The binder in this study covered a patch of its target where a β-strand and the loop leading into it lay beside the end of a helix, a surface that mixed charged side chains with isoleucines and tyrosines. The target was UPF0235 protein AMJ83_07350 from Bacteria division WOR-3, and the binder was a 125-residue nanobody. All structures and binding effects described here came from computation, and none was measured.

Target sequence: MYLRIRVVPRSKQTEIKELAHNHLRVRVLSPPTDNRANKELVAILARYYNKPESSISIKKGLKSRDKLVEIQD

Starting nanobody: QVQLVETGGGLVQAGGSLRLSCAASGRDPKILIMAWFRQAPGTEREFVALITVHGRTDYADSVKGRFVISRDNDKNMAYLQMNSLKSEDTAIYYCGASALFSPRGVRTVEMYKYWGQGTQVTVSS

Backbone model:
């Protein structure tokens, strides 16, 4: 399953909103520095989809707020 | 927008069971979490149970093991099966819904933008 993710960094709380089918806005606490925001994204997606973090990978946009994410079944 | 209607409340003897239903109408915005809260006279509205669109559940300690939340995504319905009811379960039960998922806030009233009118549950001894 592929997701289009728009990341909003430096938010007061982590948060998911569905913008459209498999297209999410995700707020994260961390600044836009690479690794911490991406780790927070994987963690909240795992909780939201009830999937292990190991099944979630960022395929494109590691350094962009617009990301393509894969969740393996 | 989204409207919520609770049904299934009523009078039941202690030790009995009730099943509450919450119907969500409207498709915009998409609802990501449905939850039950309850309020007895003179108290604040308290969290009971929640279920996400992907089936993740959480329960208040006071109802864990007695209440079961479920949902039907095709019908936009959430259900609360209440077993082994006690007099302290007497309250108005409210269905709440949110188009946002925020792990830290899921048990708070403030996270839920949409509410039903409530259904009375009365447990007699």
């Amino acid at each position: 399953m592929y997701l289009r993710i728009r990341v909003v960094p430096r938010s007061k709380q982590t948060e998911i909103k569905e913008l459209a089918h498999n297209h999410l806005r995700v707020r994260v606490l961390s600044p836009p520095t690479d690794n911490r925001a991406n780790k927070e994204l994987v963690a909240i997606l795992a909780r939201y989809y009830n999937k292990p973090e190991s099944s979630i990978s960022i395929k494109k946009g590691l350094k962009s707020r617009d990301k393509l994410v894969e969740i393996q079944d | 927008q989204v409207q919520l209607v609770e049904t299934g409340g009523g009078l039941v003897q202690a030790g009995g069971s009730l099943r509450l239903s919450c119907a969500a109408s409207g498709r915009d915005p998409k609802i990501l979490i449905m939850a039950w809260f309850r309020q007895a006279p003179g108290t604040e509205r308290e969290f009971v149970a929640l279920i996400t669109v992907h089936g993740r559940t959480d329960y208040a300690d006071s109802v864990k093991g007695r209440f079961v939340i479920s949902r039907d995504n095709d019908k936009n319905m959430a259900y609360l099966q209440m077993n082994s009811l006690k007099s302290e379960d007497t309250a108005i039960y409210y269905c709440g819904a949110s188009a946002l998922f925020s792990p830290r806030g899921v048990r708070t009233v403030e996270m839920y933008k949409y509410w039903g009118q409530g259904t009375q549950v009365t447990v007699s001894s």

Residues were numbered sequentially along each chain, without an antibody numbering scheme. In the starting model, the binder's CDR3 ran along the target's strand (E15 to A20) and reached the helix (I44, R47, Y48, Y49). CDR1 met the strand at I16 and E18, while CDR2 faced the end of the helix. Every edit was made to the binder, and each variant was compared with the current lead, initially the starting design.

The first variant was V53→L/F101→H/S102→L. In CDR2, V53 had rested on target Y48. In CDR3, F101 had formed a backbone-to-backbone hydrogen bond with target I16 and packed against I16, I44, R47 and Y48, while S102 had hydrogen-bonded to the backbone of target T14. As a result of these edits, predicted affinity fell sharply. The binder adopted another pose, with no stable contact from any new residue. Putting a polar histidine into a largely hydrophobic site while removing the serine hydroxyl probably weakened the anchoring.

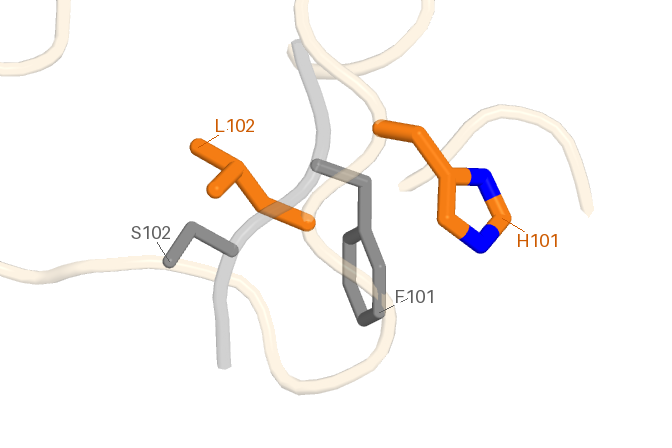
F101→H and S102→L, with the old binder laid onto the new pose and no target residue near enough to draw; in all close-ups, old side chains are gray, new ones orange and target residues blue. Each close-up shows one of several predicted models, with close polar atoms joined by dashes; a bond that most other predictions lack is treated as absent in the text.

H54→N/A99→M changed a CDR2 histidine that lay against target Y48 and Y49, and a CDR3 alanine that only grazed target I16 and K17. Engineered into the current lead, the pair greatly loosened modelled binding. N54 kept both tyrosine contacts and added a hydrogen bond to the Y48 backbone, while M99 remained peripheral. However, binder L32 lost I16, V53 lost Y48 and F101 lost R47. The new hydrogen bond apparently did not repay the lost packing.

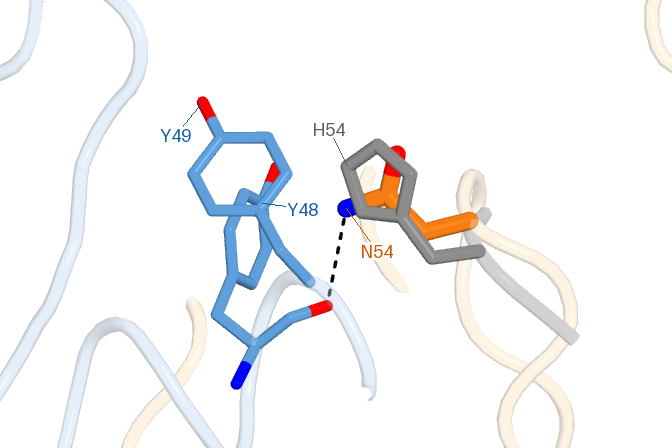
H54→N beside target Y48 and Y49.

L100→H/F101→N/P103→T reworked CDR3, where L100 had lain across target E15 and K17, F101 had bridged strand and helix, and P103 had touched target I44. Applied to this binder, the edits yielded a much looser predicted complex. The pose changed, and none of the replacements held a steady contact. Polar side chains were probably poor substitutes for this nonpolar surface, and losing proline may also have made the loop more flexible.

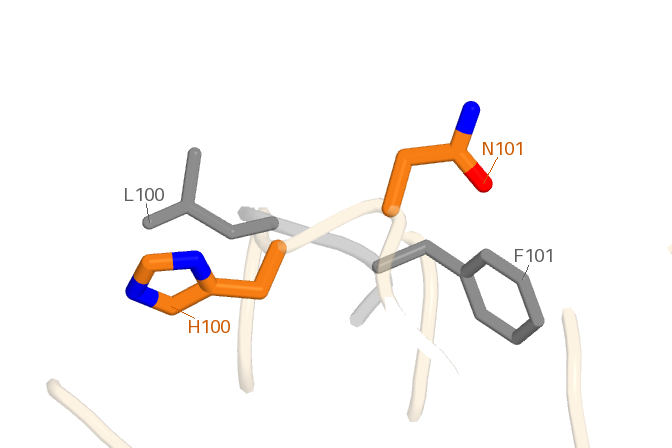
F101→N and L100→H, with the old binder laid onto the new pose and no target residue close enough to show.

A99→W/S102→N replaced the alanine at the fringe of target I16 and K17 and the serine bonded to the T14 backbone. The combination appeared strongly detrimental to computed binding. W99 only brushed I16, whereas N102 hydrogen-bonded to target Q13 and T14. Meanwhile, binder F101 lost its packing on I44 and R47. The larger neighbors may have shifted the phenylalanine away from the helix.

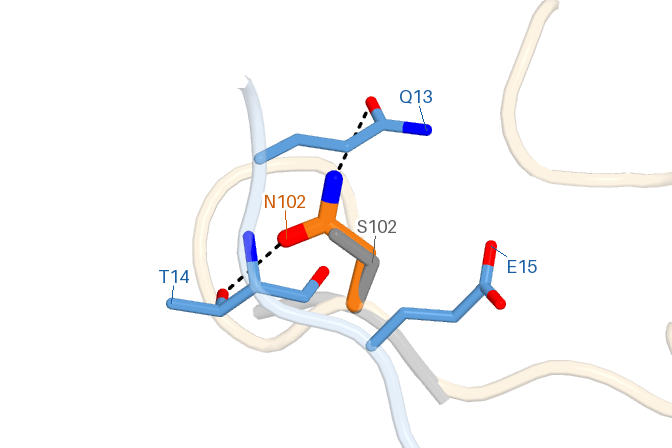
S102→N with target Q13, T14 and E15.

F101→Y/M111→H added a hydroxyl to the ring between target I16 and the helix, and replaced a CDR3 methionine with no lasting target contact. In simulations of the complex, this variant was predicted to bind more favorably, and it became the current lead. Y101 retained the I16 backbone bond and the packing on I16, R47 and Y48, though not I44. Binder L32 gained target K17, while H111 stayed off the interface. Tyrosine evidently preserved the aromatic anchor, but the contacts did not reveal which edit supplied the gain.

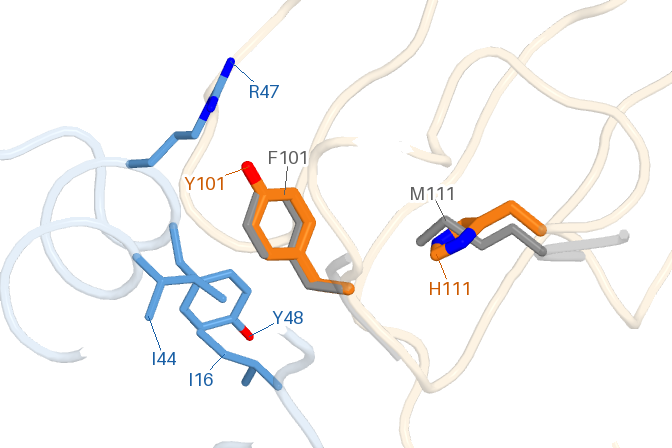
F101→Y and M111→H with target I16, I44, R47 and Y48.

K30→R/Y101→W/R104→S altered the CDR1 lysine salt-bridged to target E18, the tyrosine on I16, R47 and Y48, and a CDR3 arginine without a steady partner. With these edits, predicted affinity decreased. R30 and W101 reproduced their predecessors' contacts, and S104 made none. Elsewhere, binder R56 gained a hydrogen bond to the R47 backbone, V53 left Y48, and P103 traded I44 for T14. These mixed shifts offered no clear cause.

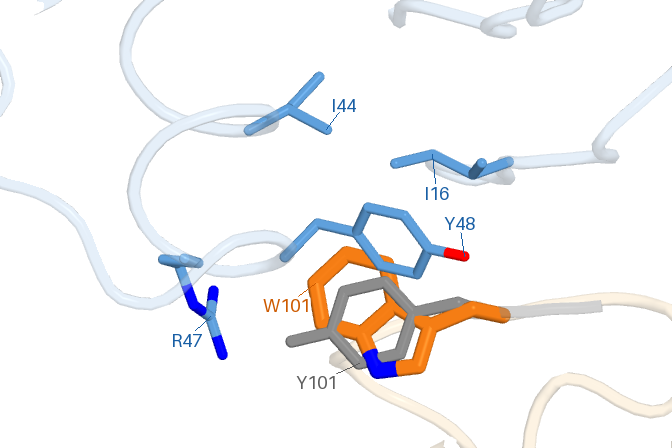
Y101→W among target I16, I44, R47 and Y48.

K30→R/H54→R/S102→T changed the partners of target E18, of Y48 and Y49, and of the T14 backbone, respectively. Built into the current lead, these edits loosened modelled binding considerably. Both arginines formed salt bridges with E18, and R54 still lay against the tyrosines. T102, however, touched Q13 without the T14 bond, and binder P103 slipped from I44 and R47 toward T14. The added charge pairing seemingly could not offset a poorer seating of CDR3.

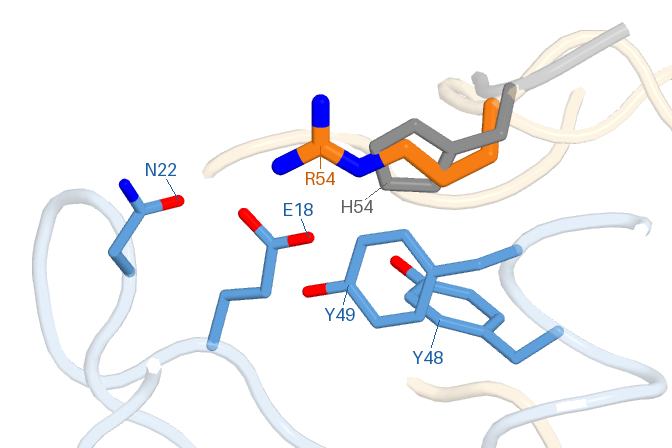
H54→R with target E18, N22, Y48 and Y49.

L32→F/S102→T enlarged a CDR1 leucine that had packed on target I16, K17 and Y48, along with the serine bonded to T14. The edits yielded a looser binder in the predictions. F32 found no stable contact, and T102 rested on E15 without the hydrogen bond. Binder I31, T52 and V53 picked up target A20, Y48 and E18, respectively, but K30 lost its salt bridge. The ring may have fitted the leucine's space poorly, forcing the loops to rearrange.

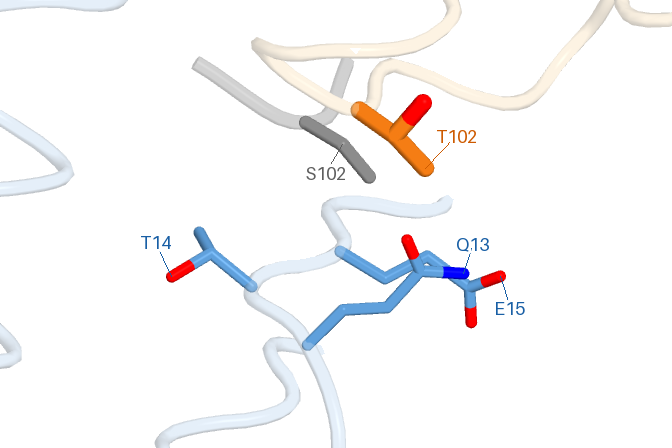
S102→T near target Q13, T14 and E15.

R56→L/Y101→A removed a CDR2 arginine that touched target N50 and the like-charged R47, together with the ring on I16, R47 and Y48. The pair appeared highly detrimental to predicted binding, and no reliable pose emerged. Alanine could not fill the space between strand and helix, which probably outweighed any relief of charge repulsion.

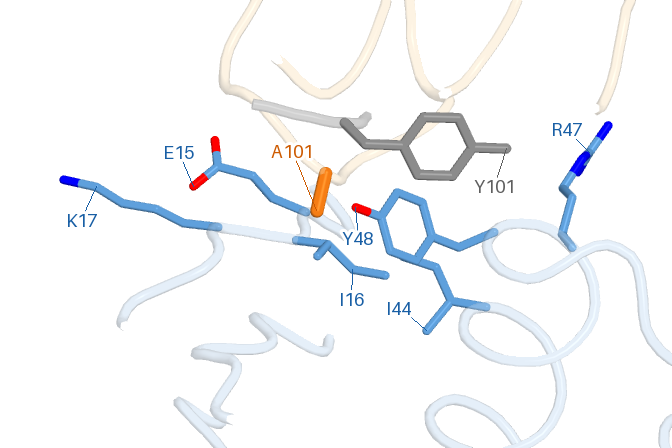
Y101→A, with the variant laid onto the earlier design's pose, beside target E15, I16, K17, I44, R47 and Y48.

L32→F/S102→N again changed the leucine on target I16, K17 and Y48 and the serine bonded to T14. In simulations, this variant was predicted to bind far less favorably than the current lead. The model could not place it with confidence, so no contacts could be interpreted. Each edit had already appeared in a losing variant, suggesting that these positions had little room for larger side chains.

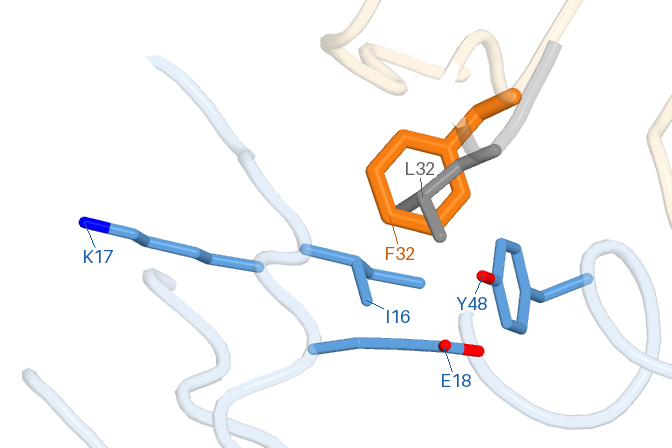
L32→F with target I16, K17, E18 and Y48.

L32→V/Y101→G shrank two residues that both packed on target I16 and Y48. As a result, computed affinity dropped steeply. The binder moved to a different pose, where neither new residue kept hold of the target. Glycine could in principle still make the backbone bond to I16, so side-chain packing was probably needed to hold that pairing in place.

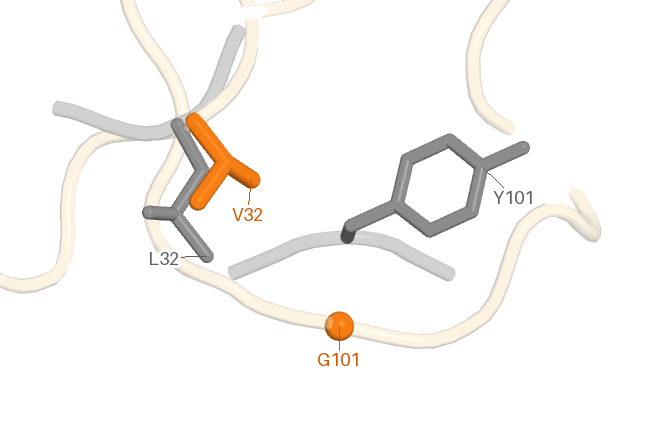
Y101→G and L32→V, with the old binder laid onto the new pose and no target residue within drawing range.

R56→V/G105→R replaced the arginine beside target R47 and N50, and a CDR3 glycine that made no steady contact. Engineered into the current lead, the edits tightened predicted binding, and both were carried forward. V56 kept the N50 contact without placing a positive charge near R47. R105 packed against target Q13 and hydrogen-bonded to it, although binder L32 lost K17. Reduced repulsion, the new contact or both could have accounted for the gain.

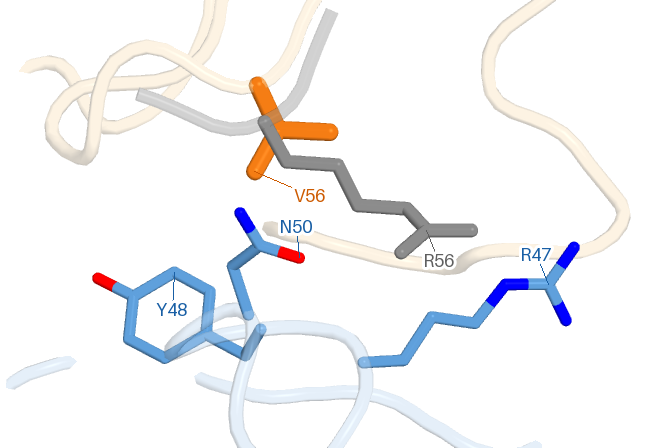
R56→V beside target R47, Y48 and N50.

L100→G/Y101→W changed the leucine across target E15 and K17, and the tyrosine, which now packed on I16 and Y48. Applied to the new lead, the pair yielded a looser modelled complex. W101 kept the backbone bond and extended its packing to I44 and R47, but G100 only skimmed I16 and K17. With the tryptophan well seated, losing the leucine's cover over the strand was the likelier cost.

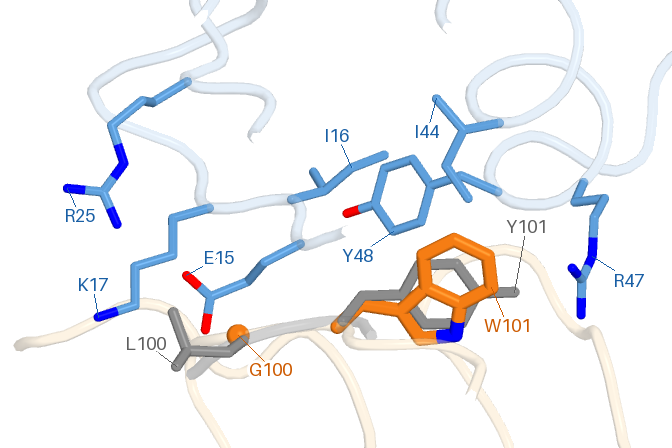
Y101→W and L100→G with target E15, I16, K17, R25, I44, R47 and Y48.

S102→H/P103→Y replaced a serine that, in this lead, only lightly touched target Q13, T14 and E15, and a proline packed on I44 and R47. The edits appeared very harmful to computed binding. H102 lay against Q13 and E15, and Y103 touched R47 but not I44. Binder L32 and V53 both lost Y48, and R105 lost its packing on Q13. Two bulky rings in this compact stretch probably pushed the binder out of position.

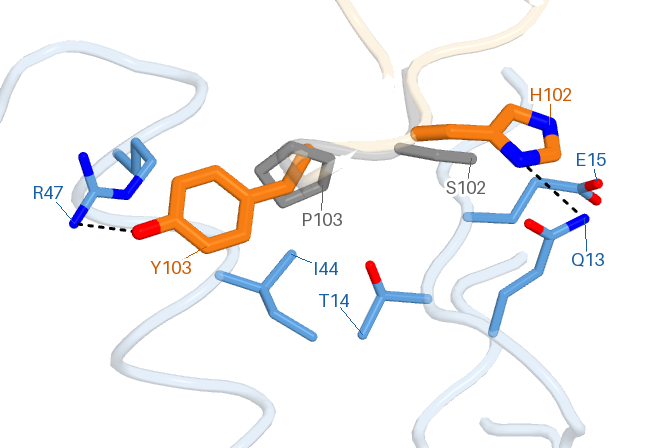
S102→H and P103→Y with target Q13, T14, E15, I44 and R47.

K30→R/Y101→W/H111→L changed the lysine paired with target E18, the tyrosine on I16 and Y48, and the histidine away from the interface. In simulations, the variant showed more favorable predicted binding and became the current lead. R30 packed on E18 and A20 without a salt bridge, W101 added R47, and L111 made no steady contact. Binder S102 regained its T14 bond and P103 traded I44 for T14, while L32 and V53 lost Y48. The edits at 30 and 101 had earlier lost alongside R104→S, so the gain presumably depended on the third edit or the changed background.

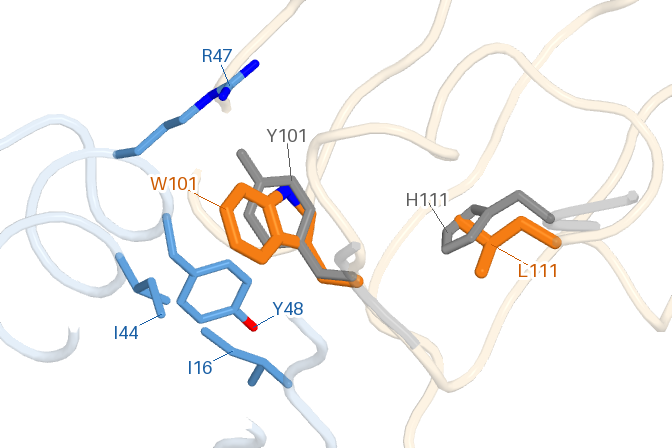
Y101→W and H111→L with target I16, I44, R47 and Y48.

R30→D/W101→F/P103→K altered the arginine on target E18 and A20, the tryptophan on I16, R47 and Y48, and the proline on T14 and R47. As a result of these edits, predicted affinity fell greatly, and no trustworthy pose was found. Phenylalanine had served at 101 in the starting design, so suspicion fell mainly on the charges: the edits put an acid where the binder had faced E18 and a base where it had faced R47.

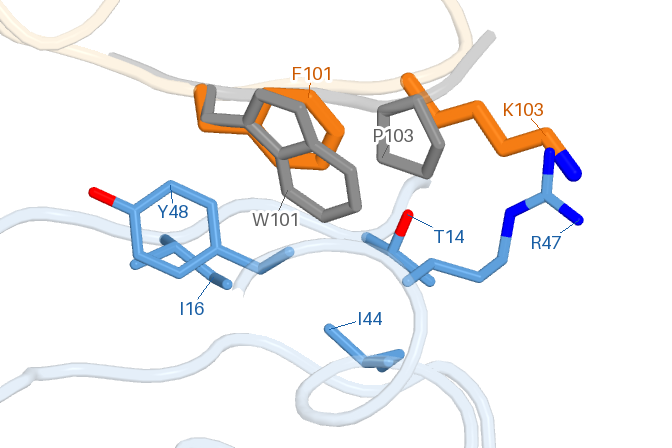
W101→F and P103→K with target T14, I16, I44, R47 and Y48.

The best design overall was therefore the K30→R/Y101→W/H111→L variant, which differed from the start by K30→R/R56→V/F101→W/G105→R/M111→L. It was predicted to bind far better than the starting nanobody, with a confidently modelled interface.

Final nanobody: QVQLVETGGGLVQAGGSLRLSCAASGRDPRILIMAWFRQAPGTEREFVALITVHGVTDYADSVKGRFVISRDNDKNMAYLQMNSLKSEDTAIYYCGASALWSPRRVRTVELYKYWGQGTQVTVSS

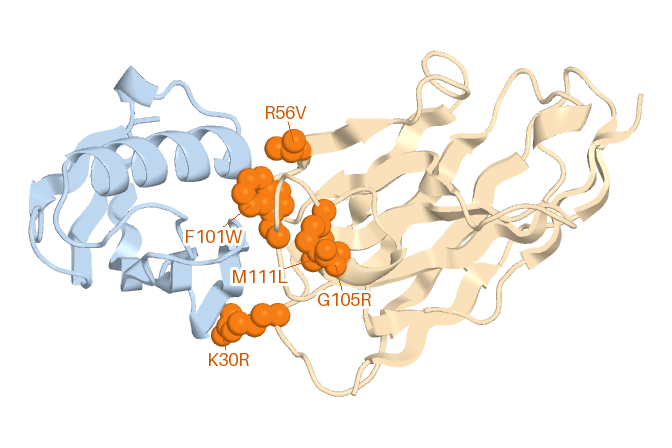
The whole final complex, with the target pale blue, the binder pale orange and side chains that differ from the start as orange spheres.

Against this target, the predictions favored a large aromatic residue at binder position 101, paired by its backbone with target I16 and packed toward R47 and Y48. Around it they favored leucines at 32 and 100 on the strand, histidine at 54 on the helix tyrosines, and a small serine and a proline at 102 and 103, near target T14 and R47. At the rim, the preferred design had a long basic side chain at 30 near E18, an uncharged valine at 56 by N50, and arginine at 105 reaching Q13. Because edits always came in groups, these individual preferences remained inferences. The predictions disfavored small or polar replacements at 100 and 101, added bulk at 99, 102 and 103, and like charges facing target E18 or R47. They also disfavored buying a new hydrogen bond or salt bridge at the expense of packing between strand and helix.